Interviewer: A loop glycine offers its bare backbone at this site on our target, a DNA-binding transcriptional regulator from Pseudomonadota. The binder is a nanobody, numbered sequentially along its chain.

The target: MKRRHIEPEVDSDRAERLLCEALLALRSVEEMRAFLADLCTPAERESMRDRWSVVPHLLGGEPYWQIHEATAVSITTIGRVARSLEQGAGGYALAAARMQAKPRTARASGKRARGAAS

The starting binder: QLQLVESGGGLVQAGGSLRLSCTASGSTTAMGWFRQGPGKEREFVAYIKVARGITYYADSVKGRFTISRDNAKNTLYLQMNSLKSEDTAVYYCAAVFTRDRITLVWGKGTRVTVSS

This is the structural model for those sequences.
């Protein structure tokens, strides 16, 4: 007769789901910044900021050299983000589309270098 | 030219069904639906990552709406069942094109009105 309630190991998918639930429990930018400060090293946070900053530029059709000049992010990192947009799970594009769909406050992030054709 | 053409919007009674279509002019890696109801912000509805077939749904539509894609025709579908008055909105197709450059493009929208 088995009376165990302790899993020998939480698999990686369940562990990742639990982390996502914690992130979704946060209610503001301030709370999110605090959580990321606890969760990540300064270098990990910088890498995450760099990767995200590139996403809107790529989705606007900008070439890598222009994105590099605008963001100071390395061409290698820009290429990794582009491959994720092309071959990844779709999370970047979903987040970007949600942000474009909503009005922003007066502190909207940077402007694209030029208007893209539709 | 990068284009998304939506169709299938219309008037339907609560409890009814409607199917939206969106045809892309070229290769896409992801496609999805957003909607904007009267006096509301545009909100996410459903999304599909083309290569992997991974789907995402807003909580408000889970179990009622089904997103799918005909890869041969570059056409995205949204089957909307058990429609409610809260589903009344302009529905926008969005897609990430990948030919020469990655680009997020929005369609012009198709109106869905659910009468009670």
């Amino acid at each position: 007769m088995k009376r165990r309630h302790i899993e020998p190991e939480v698999d990686s998918d369940r562990a990742e789901r639990l982390l996502c639930e914690a992130l979704l429990a946060l209610r503001s930018v301030e709370e999110m910044r605090a959580f990321l400060a606890d969760l990540c090293t300064p270098a990990e946070r910088e890498s995450m900021r760099d990767r995200w900053s590139v996403v809107p530029h790529l989705l606007g059709g900008e070439p890598y050299w222009q994105i590099h000049e605008a963001t100071a992010v390395s061409i290698t990192t820009i290429g990794r983000v582009a491959r994720s947009l092309e071959q990844g799970a779709g999370g970047y594009a979903l987040a970007a589309a949600r942000m474009q769909a909503k009005p922003r406050t007066a502190r909207a992030s940077g402007k694209r270098a030029r208007g893209a054709a539709s | 030219q990068l284009q998304l053409v939506e169709s299938g919007g219309g008037l339907v009674q609560a409890g009814g069904s409607l199917r939206l279509s969106c045809t892309a002019s070229g290769s896409t890696t992801a496609m999805g639906w957003f909607r904007q109801g009267p006096g509301k912000e545009r909100e996410f509805v459903a999304y599909i990552k083309v290569a992997r077939g991974i789907t995402y749904y807003a909580d408000s539509v889970k179990g009622r709406f089904t997103i799918s894609r005909d890869n041969a025709k570059n056409t995205l579908y949204l089957q909307m069942n058990s429609l409610k008055s809260e589903d009344t909105a302009v529905y926008y197709c969005a897609a990430v094109f990948t030919r020469d450059r990655i680009t997020l493009v929005w369609g012009k929208g198709t109106r869905v009105t659910v009468s009670s």

How do they meet?

Designer: Every structure and outcome here is computed, and none is measured. That glycine, target Gly61, and nearby Leu59 form backbone hydrogen bonds with binder Ile102 and Leu104. The binder's Phe34, Phe44, Tyr47 and Trp106 line the target helix around Leu94 and Ala97.

Interviewer: Would I102L strengthen the binder's grip?

Designer: No, predicted binding stays roughly where it was, so isoleucine remains. Leucine, similarly sized and hydrophobic, keeps the bond to target Gly61 and the contacts with Ala82 and Leu85, losing Glu86.

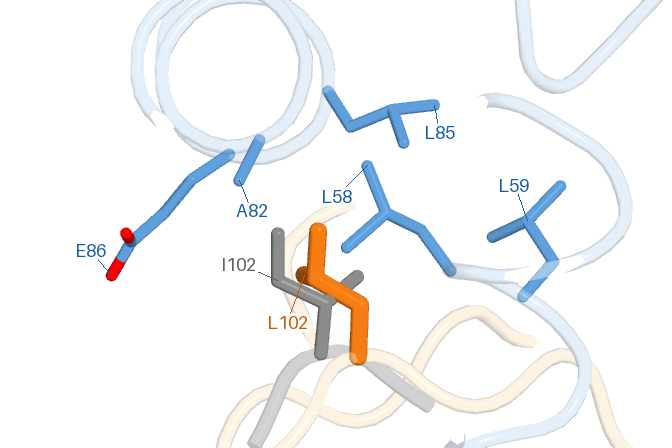
I102L, with the old side chain gray, the new one orange, and target residues including Ala82, Leu85 and Glu86 blue. Here and below, any dashes link polar atoms that lie close in one sampled model; the text goes by what most predictions agree on, which may be fewer bonds.

Interviewer: Does R101V/T103Y show enhanced affinity over the best design so far?

Designer: No, predicted affinity is diminished. Binder Arg101 hydrogen-bonds to target Gly61 and rests against Pro63, while binder Thr103 only grazes the target. The mutant cannot be placed reliably. Valine's side chain cannot supply that bond, but either change could be responsible.

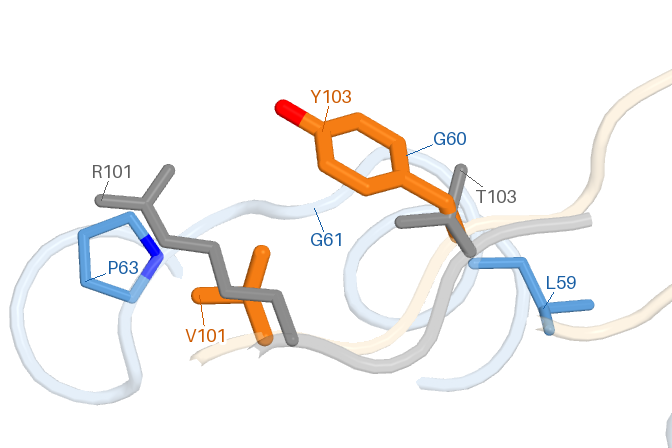
R101V/T103Y beside target Leu59, Gly61 and Pro63.

Interviewer: Assess whether I102Y damages binding.

Designer: It does; predicted binding suffers greatly, and no dependable arrangement emerges. Binder Ile102 nestles against target Ala82, Leu85 and Glu86, where a larger, polar-tipped ring may fit poorly.

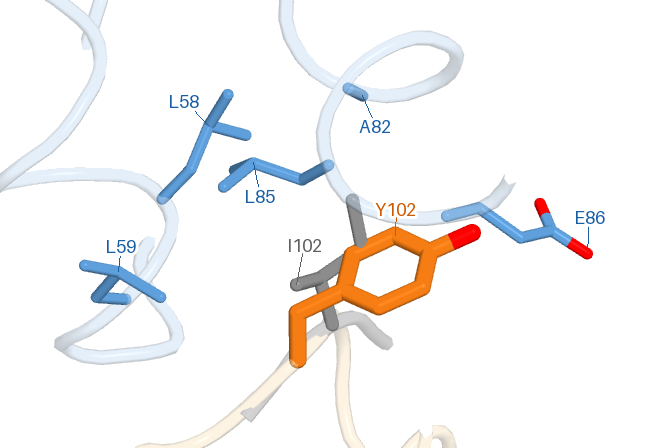
I102Y beside target Ala82, Leu85 and Glu86.

Interviewer: Would T98N tighten the grip?

Designer: No, it sharply weakens the modelled grip and leaves the binder's position uncertain. Binder Thr98 merely brushes target Glu86, so the contacts don't explain this. Perhaps threonine's branched side chain helps shape its loop.

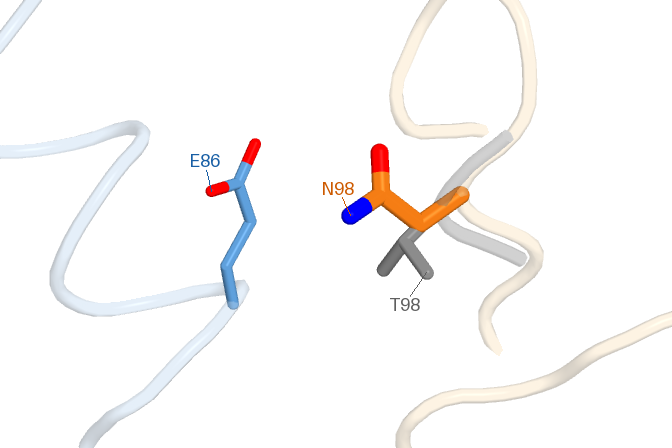
T98N beside target Glu86.

Interviewer: Does the Y47R mutant have higher affinity?

Designer: No, computed affinity is much lower. Binder Tyr47 lies against target Gly90 and Leu94 and hydrogen-bonds to the Gly90 backbone. The mutant has no trustworthy placement, but flexible, charged arginine probably substitutes poorly for a flat ring there.

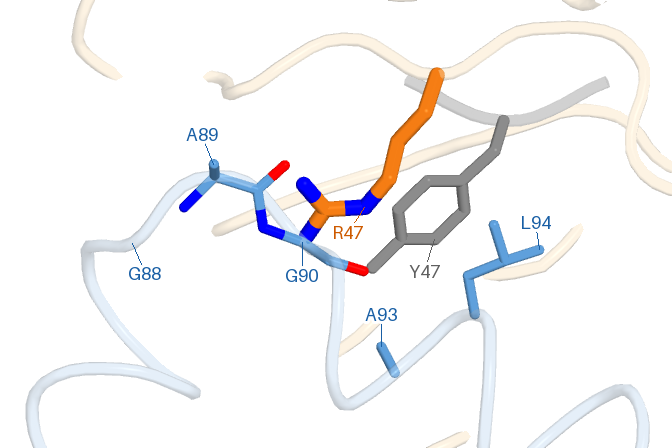
Y47R beside target Gly90, Ala93 and Leu94.

Interviewer: Does I102T damage binding?

Designer: It does; predicted binding suffers badly, with no clear fit. Threonine branches like isoleucine but is shorter and polar, so it probably covers the target's nonpolar Ala82 and Leu85 less well.

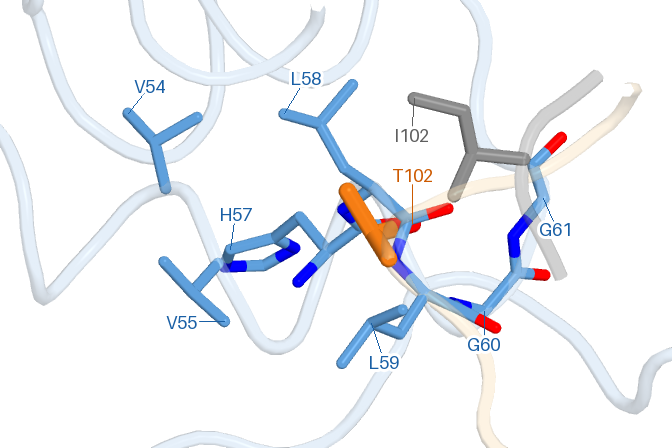
I102T laid onto the earlier design's pose, with target Leu58, Leu59 and Gly61.

Interviewer: Would T103R strengthen the grip?

Designer: Yes, it strengthens predicted binding and becomes the best design so far. Threonine only skims target Leu58, Leu59 and Gly61, whereas arginine settles against Gly61, plausibly through its longer reach. Elsewhere, binder Glu41 gains contact with target Lys102, and binder Arg52 loses its hydrogen bond to target Gln87.

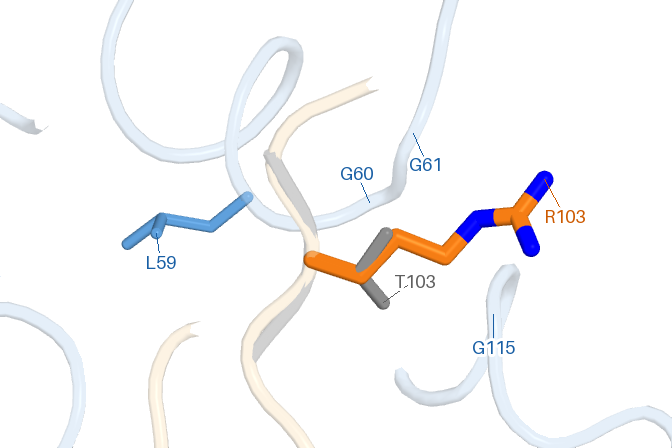
T103R beside target Leu59, Gly60 and Gly61.

Interviewer: Does T29A/A30S enhance affinity over that design?

Designer: Yes, predicted affinity is enhanced, and both changes carry forward. Binder Ala29 still touches target Glu86, without threonine's hydrogen bond to its backbone. Binder position 30, previously without steady contact, now grazes target Ala93. The binder's Tyr47 and Thr98 gain contact with target Leu94 and Glu86 respectively, and its Glu41 shifts from target Lys102 to Pro103. This suggests a subtle reseating, though neither change can be credited alone.

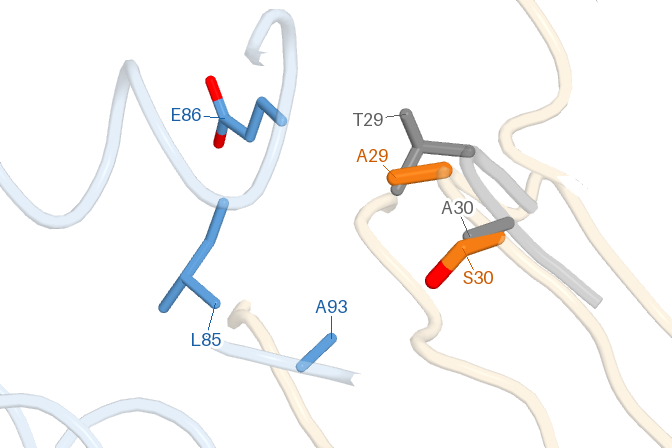
T29A/A30S beside target Leu85, Glu86 and Ala93.

Interviewer: Assess whether L104D harms binding.

Designer: It does; modelled binding falls steeply. Binder Leu104 sits against target Leu59 and Ala97 and bonds to the Leu59 backbone. The mutant's position is unresolved, but burying a charge among those nonpolar side chains is probably costly.

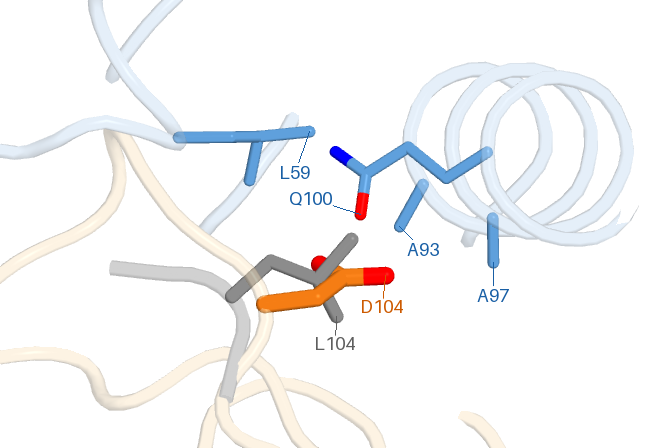
L104D laid onto the earlier design's pose, with target Leu59, Ala97 and Gln100.

Interviewer: Would Y47M/I102T give a firmer hold?

Designer: No, the predicted hold is far weaker, with no reliable placement. The changes remove the ring lying on target Gly90 and Leu94, and the isoleucine among target Leu58, Leu59 and Leu85. I102T alone is harmful in the starting design, so methionine's own effect is unknown.

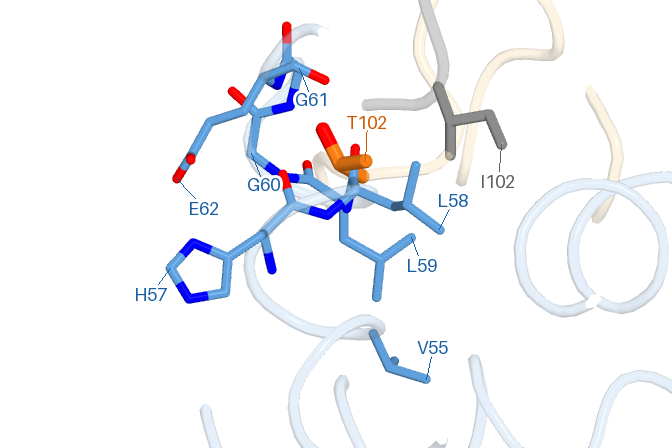
I102T laid onto the earlier design's pose, with target Leu58, Leu59 and Gly61.

Interviewer: Does K49A show enhanced affinity?

Designer: Yes, computed affinity is enhanced, making this the best design so far. Lysine hydrogen-bonds to the backbone of target Leu85 and Glu86 and lies along Gln87 to Ala89; alanine touches only Ala89. However, binder Ala51 and Arg52 gain contact with target Gln87 and Gly88, while binder Tyr47 trades target Gly90 for Ala93. Removing a long, charged side chain may let its neighbours approach that loop.

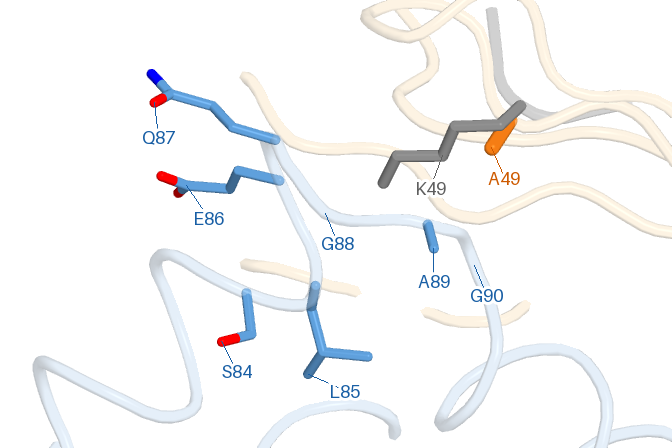
K49A beside the target stretch from Ser84 to Gly90.

Interviewer: Does V96F/R103I damage binding?

Designer: It does; predicted binding suffers severely, and the complex becomes uncertain. Binder Val96 contacts target Leu59, where phenylalanine may crowd it. Binder Arg103 by now only skims target Leu58 to Gly61, but its replacement could matter too.

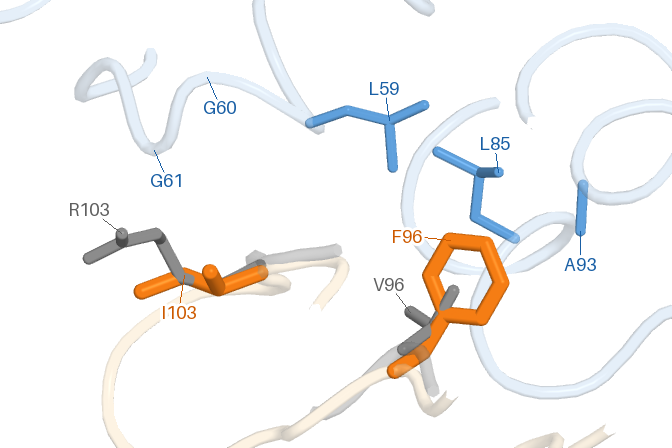
V96F/R103I beside target Leu59, Gly61 and Leu85.

Interviewer: Would A29L/I102Y strengthen the grip?

Designer: No, it greatly weakens the modelled grip. Binder Leu29 touches target Glu86, as alanine does. Binder Tyr102 keeps the bond to target Gly61 and adds one to Glu86, but loses Leu59 and Leu85, while binder Leu104 gains target Gln100. Lost hydrophobic contact may outweigh those gains, consistent with I102Y alone, although A29L may contribute.

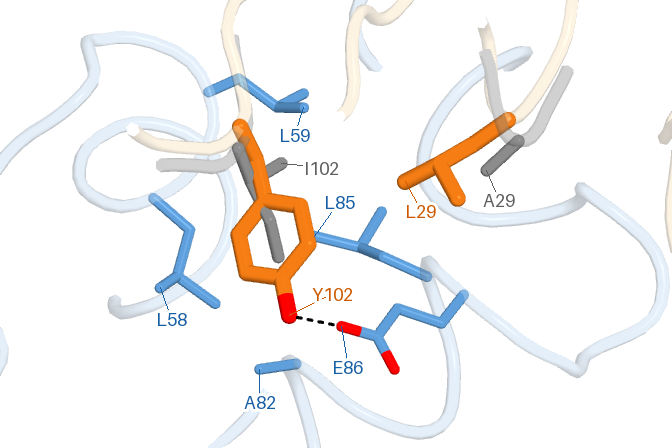
A29L/I102Y beside target Leu59, Leu85 and Glu86.

Interviewer: Does I102L enhance affinity when made on the best design so far?

Designer: No, predicted affinity is comparable, and isoleucine stays. Leucine keeps the same contacts except target Leu59, while binder Leu104 and Trp106 gain contact with target Gln100. Similar size and chemistry again seem sufficient.

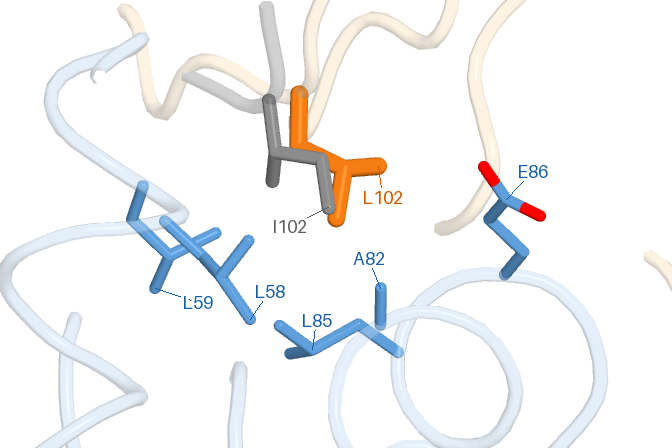
I102L beside target Leu58, Leu59 and Leu85.

Interviewer: Assess whether D100G damages binding.

Designer: It doesn't; predicted binding is stable, though the change isn't kept. Neither aspartate nor glycine steadily touches the target, so that charge appears dispensable.

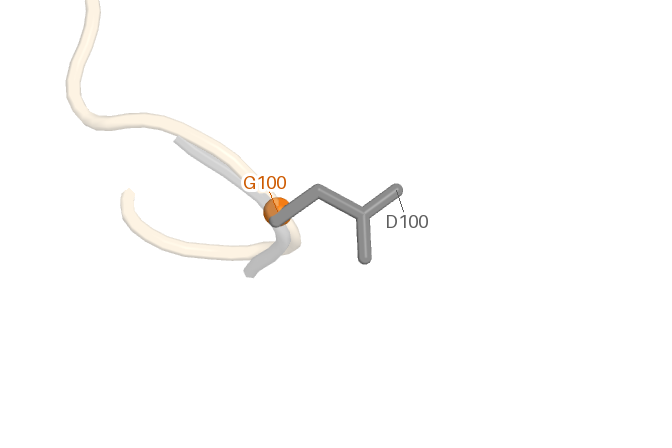
D100G, with no target residue close enough to be drawn.

Interviewer: Would R99S tighten the hold?

Designer: No, computed binding stays about level, so arginine remains. Neither side chain has a lasting target contact, which probably explains the indifference.

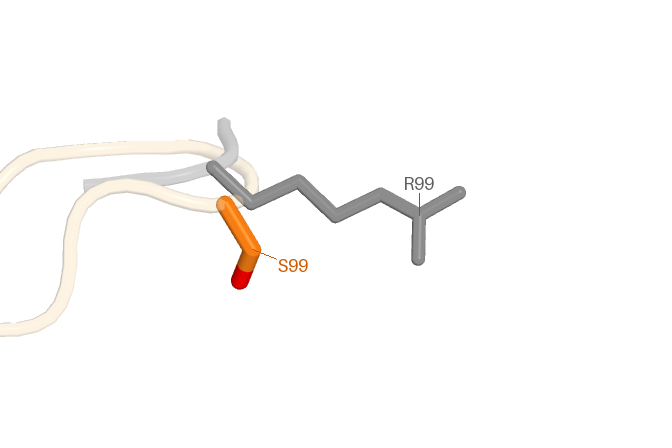
R99S, with no target residue near enough to be drawn.

Interviewer: Does Y56L show enhanced affinity?

Designer: No, predicted affinity is comparable, and tyrosine stays. Leucine loses tyrosine's hydrogen bond to the target Ala89 backbone and its contact with Leu94. Binder Tyr47 may compensate: it takes up a bond to that backbone and shifts from target Ala93 to Gly90.

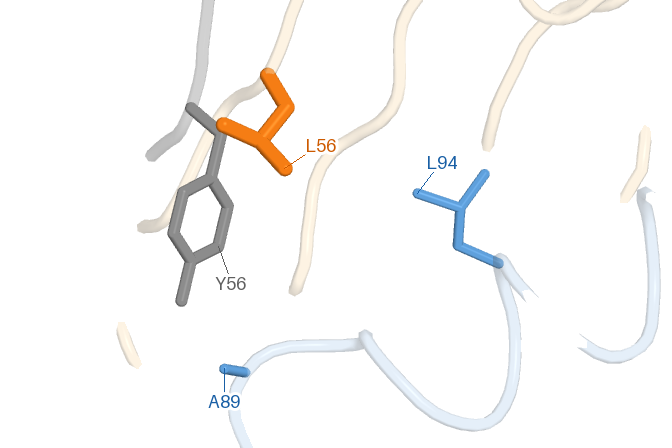
Y56L beside target Ala89 and Leu94.

Interviewer: Which design is best overall?

Designer: T29A/A30S/K49A/T103R, which is predicted to bind far better than the start, with a confidently modelled interface.

Its sequence: QLQLVESGGGLVQAGGSLRLSCTASGSTASMGWFRQGPGKEREFVAYIAVARGITYYADSVKGRFTISRDNAKNTLYLQMNSLKSEDTAVYYCAAVFTRDRIRLVWGKGTRVTVSS

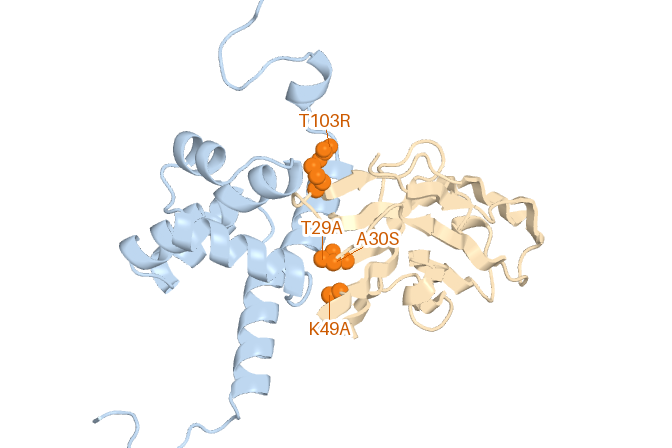
The whole final complex, target pale blue and binder pale orange, with the T29A/A30S/K49A/T103R side chains as orange spheres.

Interviewer: What does this target want from a binder?

Designer: The predictions favor backbone pairing with target Leu59 and Gly61, supported by medium-sized hydrophobic side chains: isoleucine or leucine at binder position 102, and leucine at 104. They also favor aromatic cover for the target helix from Ala93 to Ala101. The binder's Tyr47 appears important there, while its Phe34, Phe44 and Trp106 make contact but are untested.

Elsewhere on the binder, they favor small alanine at 49, arginine at 103, Ala29 together with Ser30, and keeping Thr98. Val96 and Arg101 look worth retaining, though the evidence comes from paired changes. Positions 56, 99 and 100 tolerate the replacements tried.

The predictions disfavor tyrosine or threonine at 102, aspartate at 104, arginine at 47 and asparagine at 98. Overall, a close nonpolar fit seems to count for more here than extra side-chain hydrogen bonds.